Engineer: Which surface of the target does this nanobody cover?

Analyst: A largely hydrophobic patch of helices and loops on a DUF1858 domain-containing protein from Bacillota. Every structure and effect here is computed, with nothing measured in a lab.

Engineer: The target sequence is: MAFSLDSKVKDILKNPEAAAVLDKYSPDASKNPQMKLVGGLTLRKLASFPQSAFLKPHLEELEKELQAIE

The starting nanobody, numbered sequentially rather than by an antibody scheme, is: QWQLVESGGGLVQAGGSLRLSCTASGFTVSSYDMGWYRQTAGNEREWVAFILRDGTTYYADSVKGRFTISRDNAKNTVYLQMNSLKPEDTAVYYCATINLGGRSLAGWTFYWGQGTPVTVSS

Predicted structure:
Amino acid sequence: MAFSLDSKVKDILKNPEAAAVLDKYSPDASKNPQMKLVGGLTLRKLASFPQSAFLKPHLEELEKELQAIE
Amino acid sequence: QWQLVESGGGLVQAGGSLRLSCTASGFTVSSYDMGWYRQTAGNEREWVAFILRDGTTYYADSVKGRFTISRDNAKNTVYLQMNSLKPEDTAVYYCATINLGGRSLAGWTFYWGQGTPVTVSS
């Protein structure tokens, strides 16, 4: 498995397939250059921020899609 | 107007300590997720530490165990205690509010202070 919730945001954003998974749950996330500034966080930690808590109900499905990337 | 003012930077020998302060005006620091970033010439800003409004803290791997972020709500101030300093920690340190863009990652943005320079000599 190439990606999981414990992958760093920067690594997800560098891979077009992983970035597309993230964009499914938050449209245009990969187009925001400010996302590089949180690139050192894992996706799990990013989801712990109050303003990104909208991701929490989707984390199980999001991880399944990330793990399916080879 | 919102303002973040960093202070406490300076010259320090390797192995030494500094405490940086970030005092806010125009808003209450406990109502926002706050953080420290640092920047060297020619490079992008690097995150150092976050403190979320609920008190949860996160640290970059390069500073974990050496740096501590904290908050004093009575003084409306966020601190970065930096111990066991290395020459690689030399940078301008910035305080920021984090994720001002609401409930979308596309809208994530940051509000920045002016920075305080830190030089760690060998």

What does Leu105Asn in its CDR3 do?

Analyst: Leu105 lies against target Leu22, Ser26, Ala29, Met35 and Leu46, with backbone hydrogen bonds to Ser26 and Asn32. The mutation is predicted to be highly deleterious. No reliable pose emerges, probably because a polar amide suits this greasy pocket poorly.

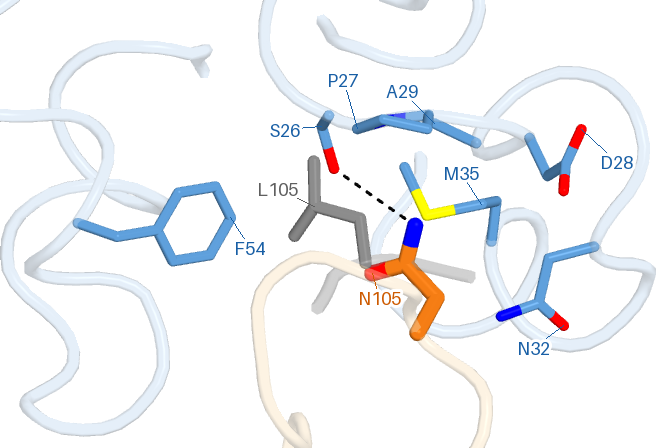
Leu105Asn near target Ser26, Ala29 and Met35, with the old side chain gray, the new one orange and target residues blue. Throughout, dashed lines are the polar contacts of just the one model drawn; only those that persist from model to model count as bonds in the text.

Engineer: What about Phe110Gly, also in CDR3?

Analyst: Phe110 rests on target Gln34 and Leu37. The modelled interface deteriorates sharply, and the binder cannot be placed with confidence. Removing the ring presumably leaves that helix uncovered.

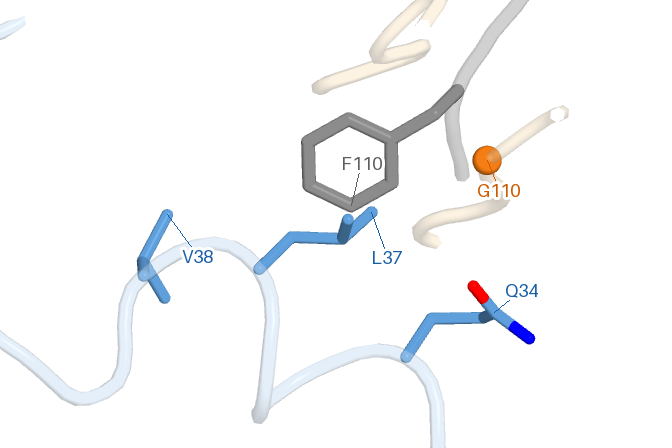
Phe110Gly beside target Gln34, Leu37 and Val38.

Engineer: And Phe50Val with Phe110Tyr?

Analyst: Phe50, in CDR2, touches target Leu41 and Phe49, while Phe110 covers Gln34 and Leu37. This is a far poorer predicted binder, with no dependable pose. Either patch could be disturbed, and this design cannot separate them.

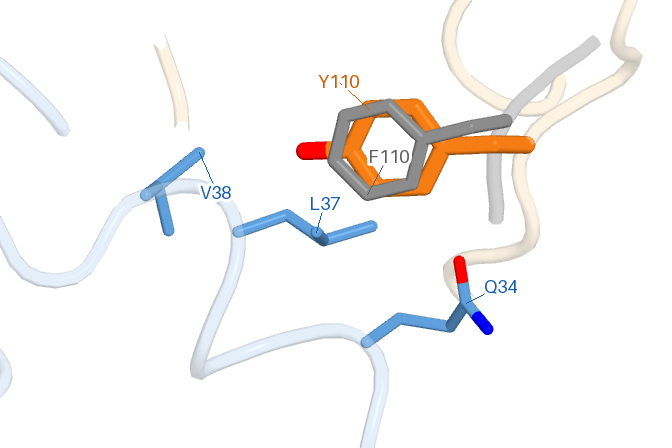
Phe110Tyr beside target Gln34, Leu37 and Val38.

Engineer: How does Asn99Thr fare?

Analyst: Asn99, in CDR3, contacts target Gln51. The mutation is predicted to be beneficial, so this design replaces the start as the incumbent, the one later mutations build on. Thr99 has no steady target contact, but binder Leu105 now reaches target Phe54, and the Phe110 backbone hydrogen-bonds to target Gln34. Branched threonine may help indirectly by shaping the loop.

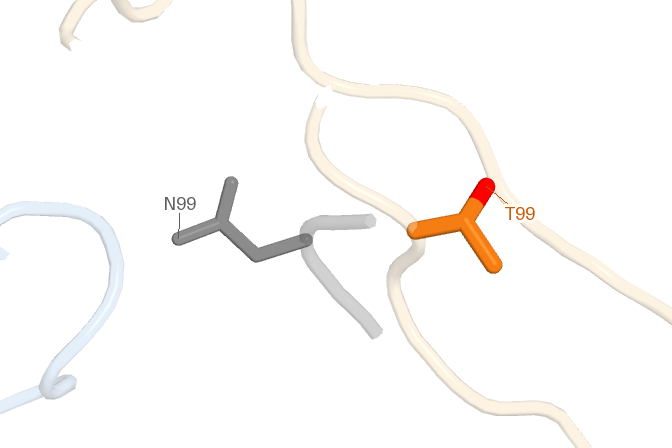
Asn99Thr, with the old binder laid onto the new pose and no target residue near enough to draw.

Engineer: What about Phe50Tyr with Gly107Thr?

Analyst: In the incumbent, Phe50 meets target Val38, Leu41 and Phe49, and Gly107 in CDR3 grazes target Asn32. The modelled interaction gets weaker. Tyr50 loses Val38, while Thr107 still only brushes Asn32. Binder Trp108 gains target Ser52, and Phe110 loses its backbone hydrogen bond. A hydroxyl may be unwelcome among hydrophobic neighbors, though either mutation could be responsible.

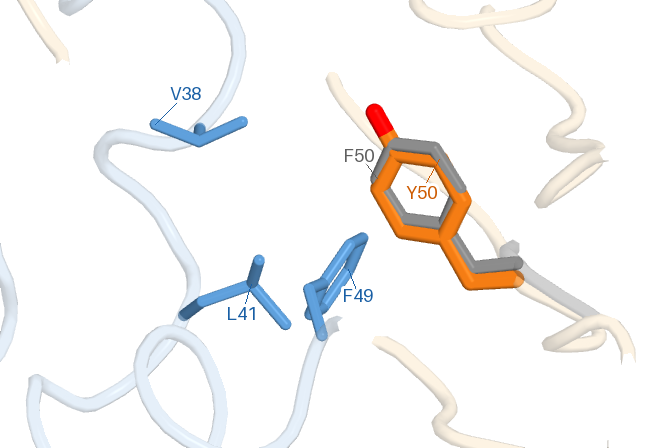
Phe50Tyr among target Val38, Leu41 and Phe49.

Engineer: And Leu105Val with Trp108Val?

Analyst: Leu105 fills its pocket, while Trp108, also in CDR3, touches target Leu46, Phe49 and Gln51 and hydrogen-bonds through its backbone to Asn32. The pair is predicted to be very harmful. The pose becomes uncertain, perhaps because two valines supply too little hydrophobic bulk.

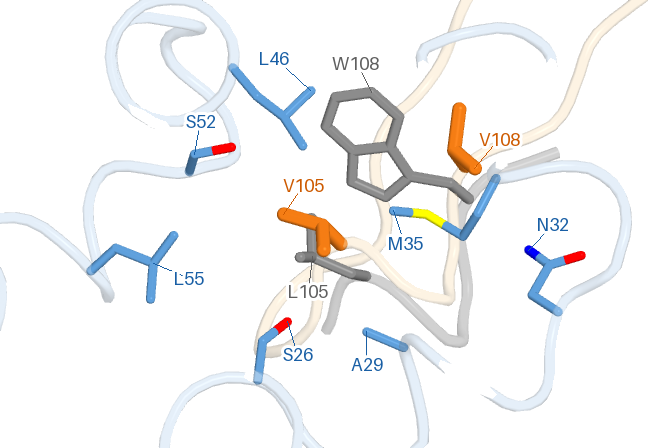
Leu105Val and Trp108Val near target Asn32, Met35 and Leu46.

Engineer: What does Phe50Ile do?

Analyst: It replaces the ring lying against target Val38, Leu41 and Phe49. The modelled interface deteriorates greatly. Ile50 keeps Leu41 and Phe49 but loses Val38, and binder Phe110 loses its backbone hydrogen bond. Hydrophobicity alone seems insufficient, so the ring's reach and flat shape probably matter.

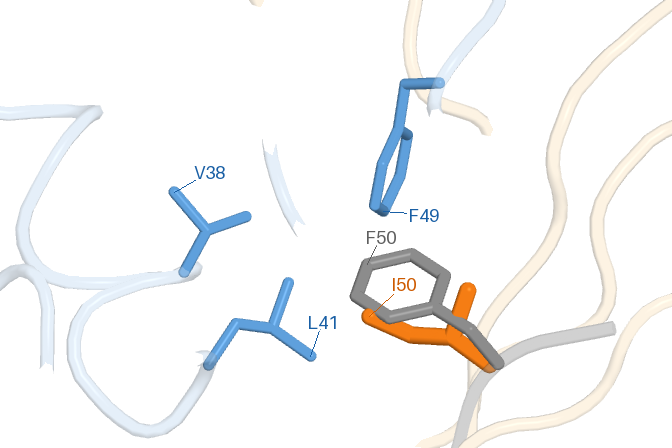
Phe50Ile among target Val38, Leu41 and Phe49.

Engineer: How about Arg53Trp with Ile98Tyr?

Analyst: Arg53, in CDR2, leans on target Pro50 and hydrogen-bonds to Gln51. Ile98, in CDR3, touches target Phe49. Together the mutations are predicted to be strongly deleterious, leaving no trustworthy pose. The larger rings may crowd this target loop.

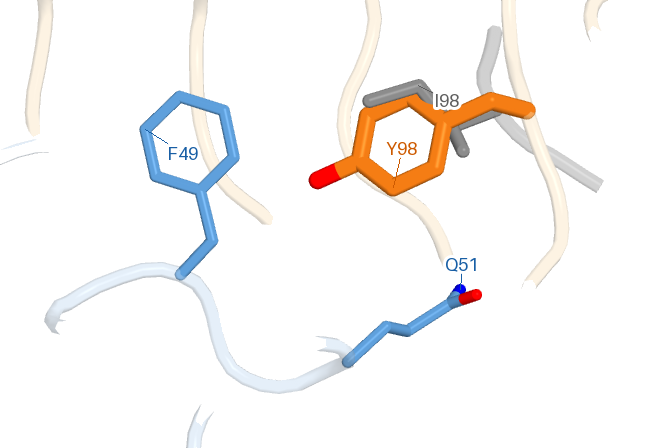
Ile98Tyr beside target Phe49 and Gln51.

Engineer: And Phe110Leu?

Analyst: Phe110 covers target Gln34 and Leu37, with a backbone hydrogen bond to Gln34. Leucine makes a much poorer predicted binder. It retains only Leu37, suggesting that a smaller aliphatic side chain cannot span both residues.

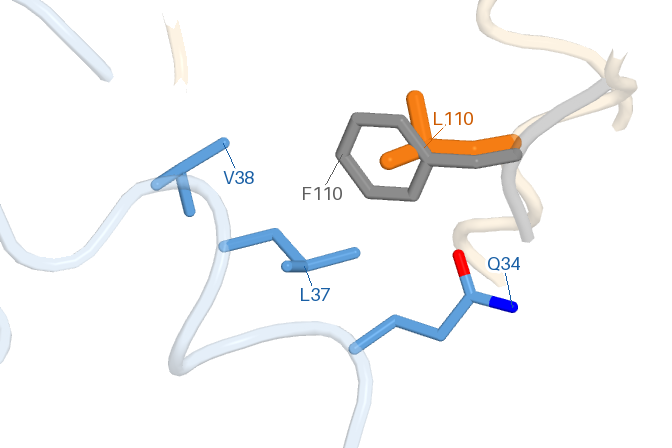
Phe110Leu beside target Gln34, Leu37 and Val38.

Engineer: What happens with Asp33Trp and Leu52Lys?

Analyst: Asp33, in CDR1, contacts target Phe49 and Pro50, and Leu52, in CDR2, also meets Phe49. The modelled interaction gets far weaker, with no convincing placement. Added bulk, a positive charge beside that ring, or both could be the cause.

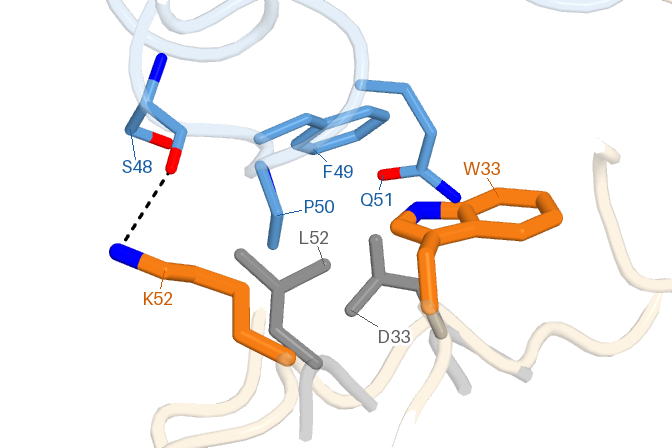
Asp33Trp and Leu52Lys near target Phe49 and Pro50.

Engineer: What about Phe110Tyr by itself?

Analyst: This adds just a hydroxyl to the ring on target Gln34 and Leu37. It is predicted to be very harmful. Tyr110 touches both residues but lacks the backbone hydrogen bond, while binder Trp108 gains target Met35. These small shifts do not readily explain so large an effect.

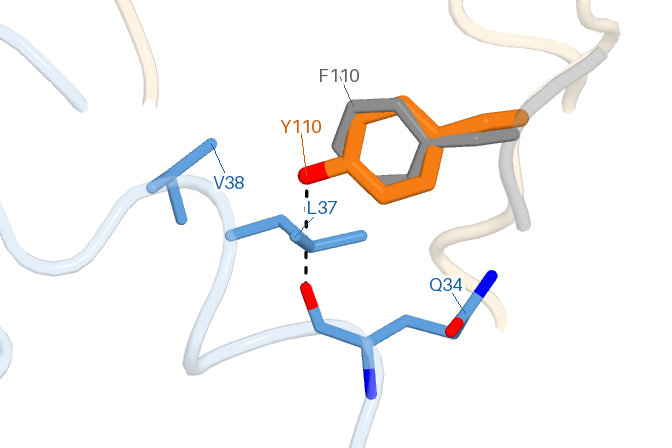
Phe110Tyr with target Gln34, Leu37 and Val38.

Engineer: And Leu100Ser with Phe110Asp?

Analyst: Leu100, in CDR3, touches target Gln51, and Phe110 sits on Gln34 and Leu37. The modelled interface deteriorates severely, and no pose is reliable. A carboxylate beside Leu37 is a plausible cause, given the other substitutions at 110, but Ser100 may contribute.

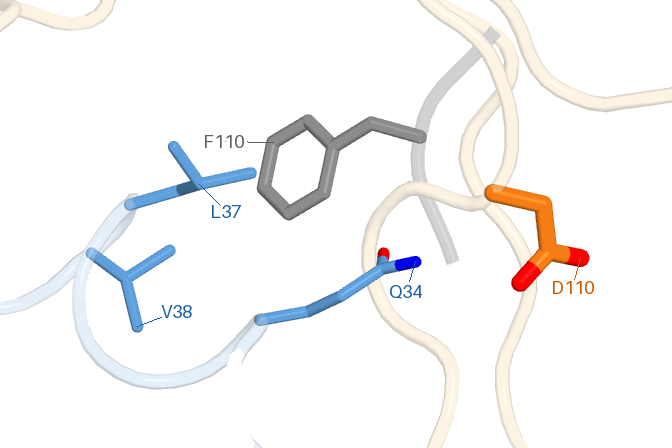
Phe110Asp beside target Gln34, Leu37 and Val38.

Engineer: How do Arg53Tyr and Arg103Tyr fare?

Analyst: Arg53 contacts target Pro50 and Gln51, while Arg103, in CDR3, skims target Phe54. This is a far poorer predicted binder. Tyr53 keeps Pro50 without the hydrogen bond to Gln51, Tyr103 only grazes Pro50, Gln51 and Phe54, and binder Asp33 loses target Phe49. The missing bond may matter, but neither mutation is isolated.

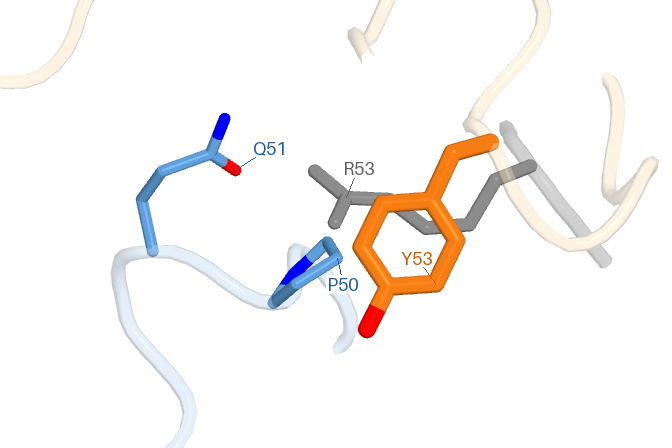
Arg53Tyr beside target Pro50 and Gln51.

Engineer: What about Arg103Gly with Trp108Leu?

Analyst: Arg103 hardly reaches target Phe54, whereas Trp108 lies against Leu46, Phe49 and Gln51. The pair is predicted to be neutral, and the Asn99Thr incumbent stays. Gly103 remains marginal, and Leu108 keeps the backbone bond to target Asn32 while shifting onto Gln34 and Val38. Binder Phe50 loses Val38, and Leu105 loses target Leu22 and Phe54. The new packing may offset those losses, so tryptophan appears dispensable.

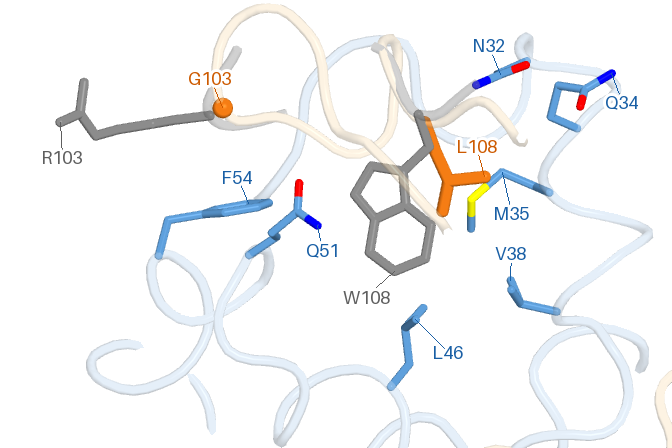
Trp108Leu and Arg103Gly near target Asn32, Gln34, Val38 and Phe54.

Engineer: And Tyr58Asp?

Analyst: Tyr58, in CDR2, rests on target Leu41, Lys45 and Phe49 and hydrogen-bonds to Ser48. The modelled interaction gets much weaker. Asp58 forms a salt bridge with Lys45 but loses the other partners. Binder Trp47, Phe50 and Arg53 lose target Gly40, Val38 and Pro50 respectively, though Leu52 gains Pro50. A charge pair apparently cannot replace the ring's broad packing.

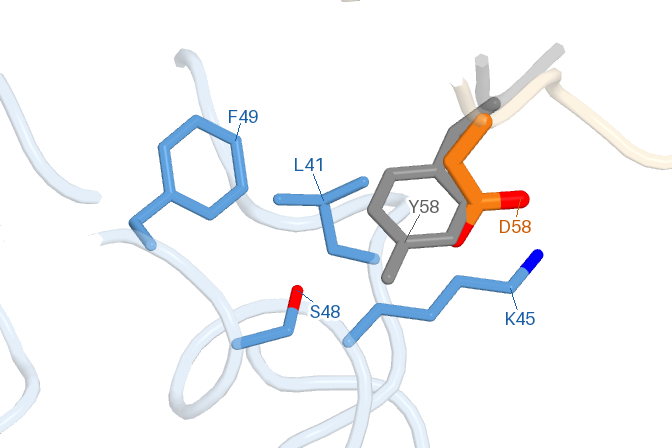
Tyr58Asp among target Leu41, Lys45, Ser48 and Phe49.

Engineer: What do Leu105Phe and Trp108Ile do?

Analyst: Leu105 occupies the pocket of target Leu22, Ser26, Ala29, Met35, Leu46 and Phe54, and Trp108 meets Leu46, Phe49 and Gln51. The modelled interface improves, making this the incumbent. Phe105 keeps both backbone hydrogen bonds and trades packing against Ser26 for target Ser52 and Leu55. Ile108 makes only glancing contacts, while binder Ser104 gains hydrogen bonds to target Ser26 and the Pro27 backbone. Binder Phe50 loses target Val38, and Phe110 loses its backbone bond. The larger ring may fill the pocket better as its neighbor shrinks, but the credit belongs to the pair.

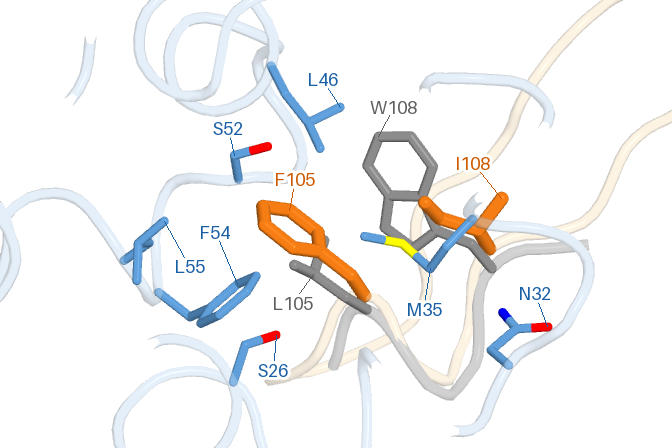
Leu105Phe and Trp108Ile near target Met35, Leu46, Ser52, Phe54 and Leu55.

Engineer: Which design is best overall?

Analyst: The one carrying Asn99Thr, Leu105Phe and Trp108Ile. It is a far better predicted binder than the start, with a confidently modelled interface. Its sequence is: QWQLVESGGGLVQAGGSLRLSCTASGFTVSSYDMGWYRQTAGNEREWVAFILRDGTTYYADSVKGRFTISRDNAKNTVYLQMNSLKPEDTAVYYCATITLGGRSFAGITFYWGQGTPVTVSS

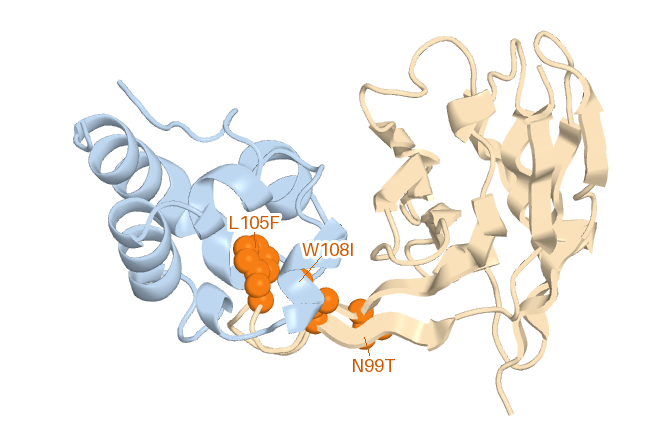
The final complex, with the target pale blue, the binder pale orange and the mutated side chains as orange spheres.

Engineer: So what does this target want from a binder?

Analyst: The predictions favor a large hydrophobic side chain at binder position 105, in the pocket around target Met35 and Leu46, with phenylalanine paired with Ile108 doing best. They favor Phe110 over target Gln34 and Leu37, and Phe50 and Tyr58 against target Leu41 and Phe49. Threonine is preferred at 99, even without a steady contact. Framework Tyr37, Trp47 and Trp112 add packing, and Glu44 and Asp61 form salt bridges with target Lys36 and Lys8, though no mutation tests these.

The predictions disfavor asparagine at 105, aspartate at 58, isoleucine at 50 and even conservative replacements of Phe110. On evidence from paired mutations only, they also argue against shrinking 105 and 108 together, or crowding target Phe49, Pro50 and Gln51 with new aromatic rings.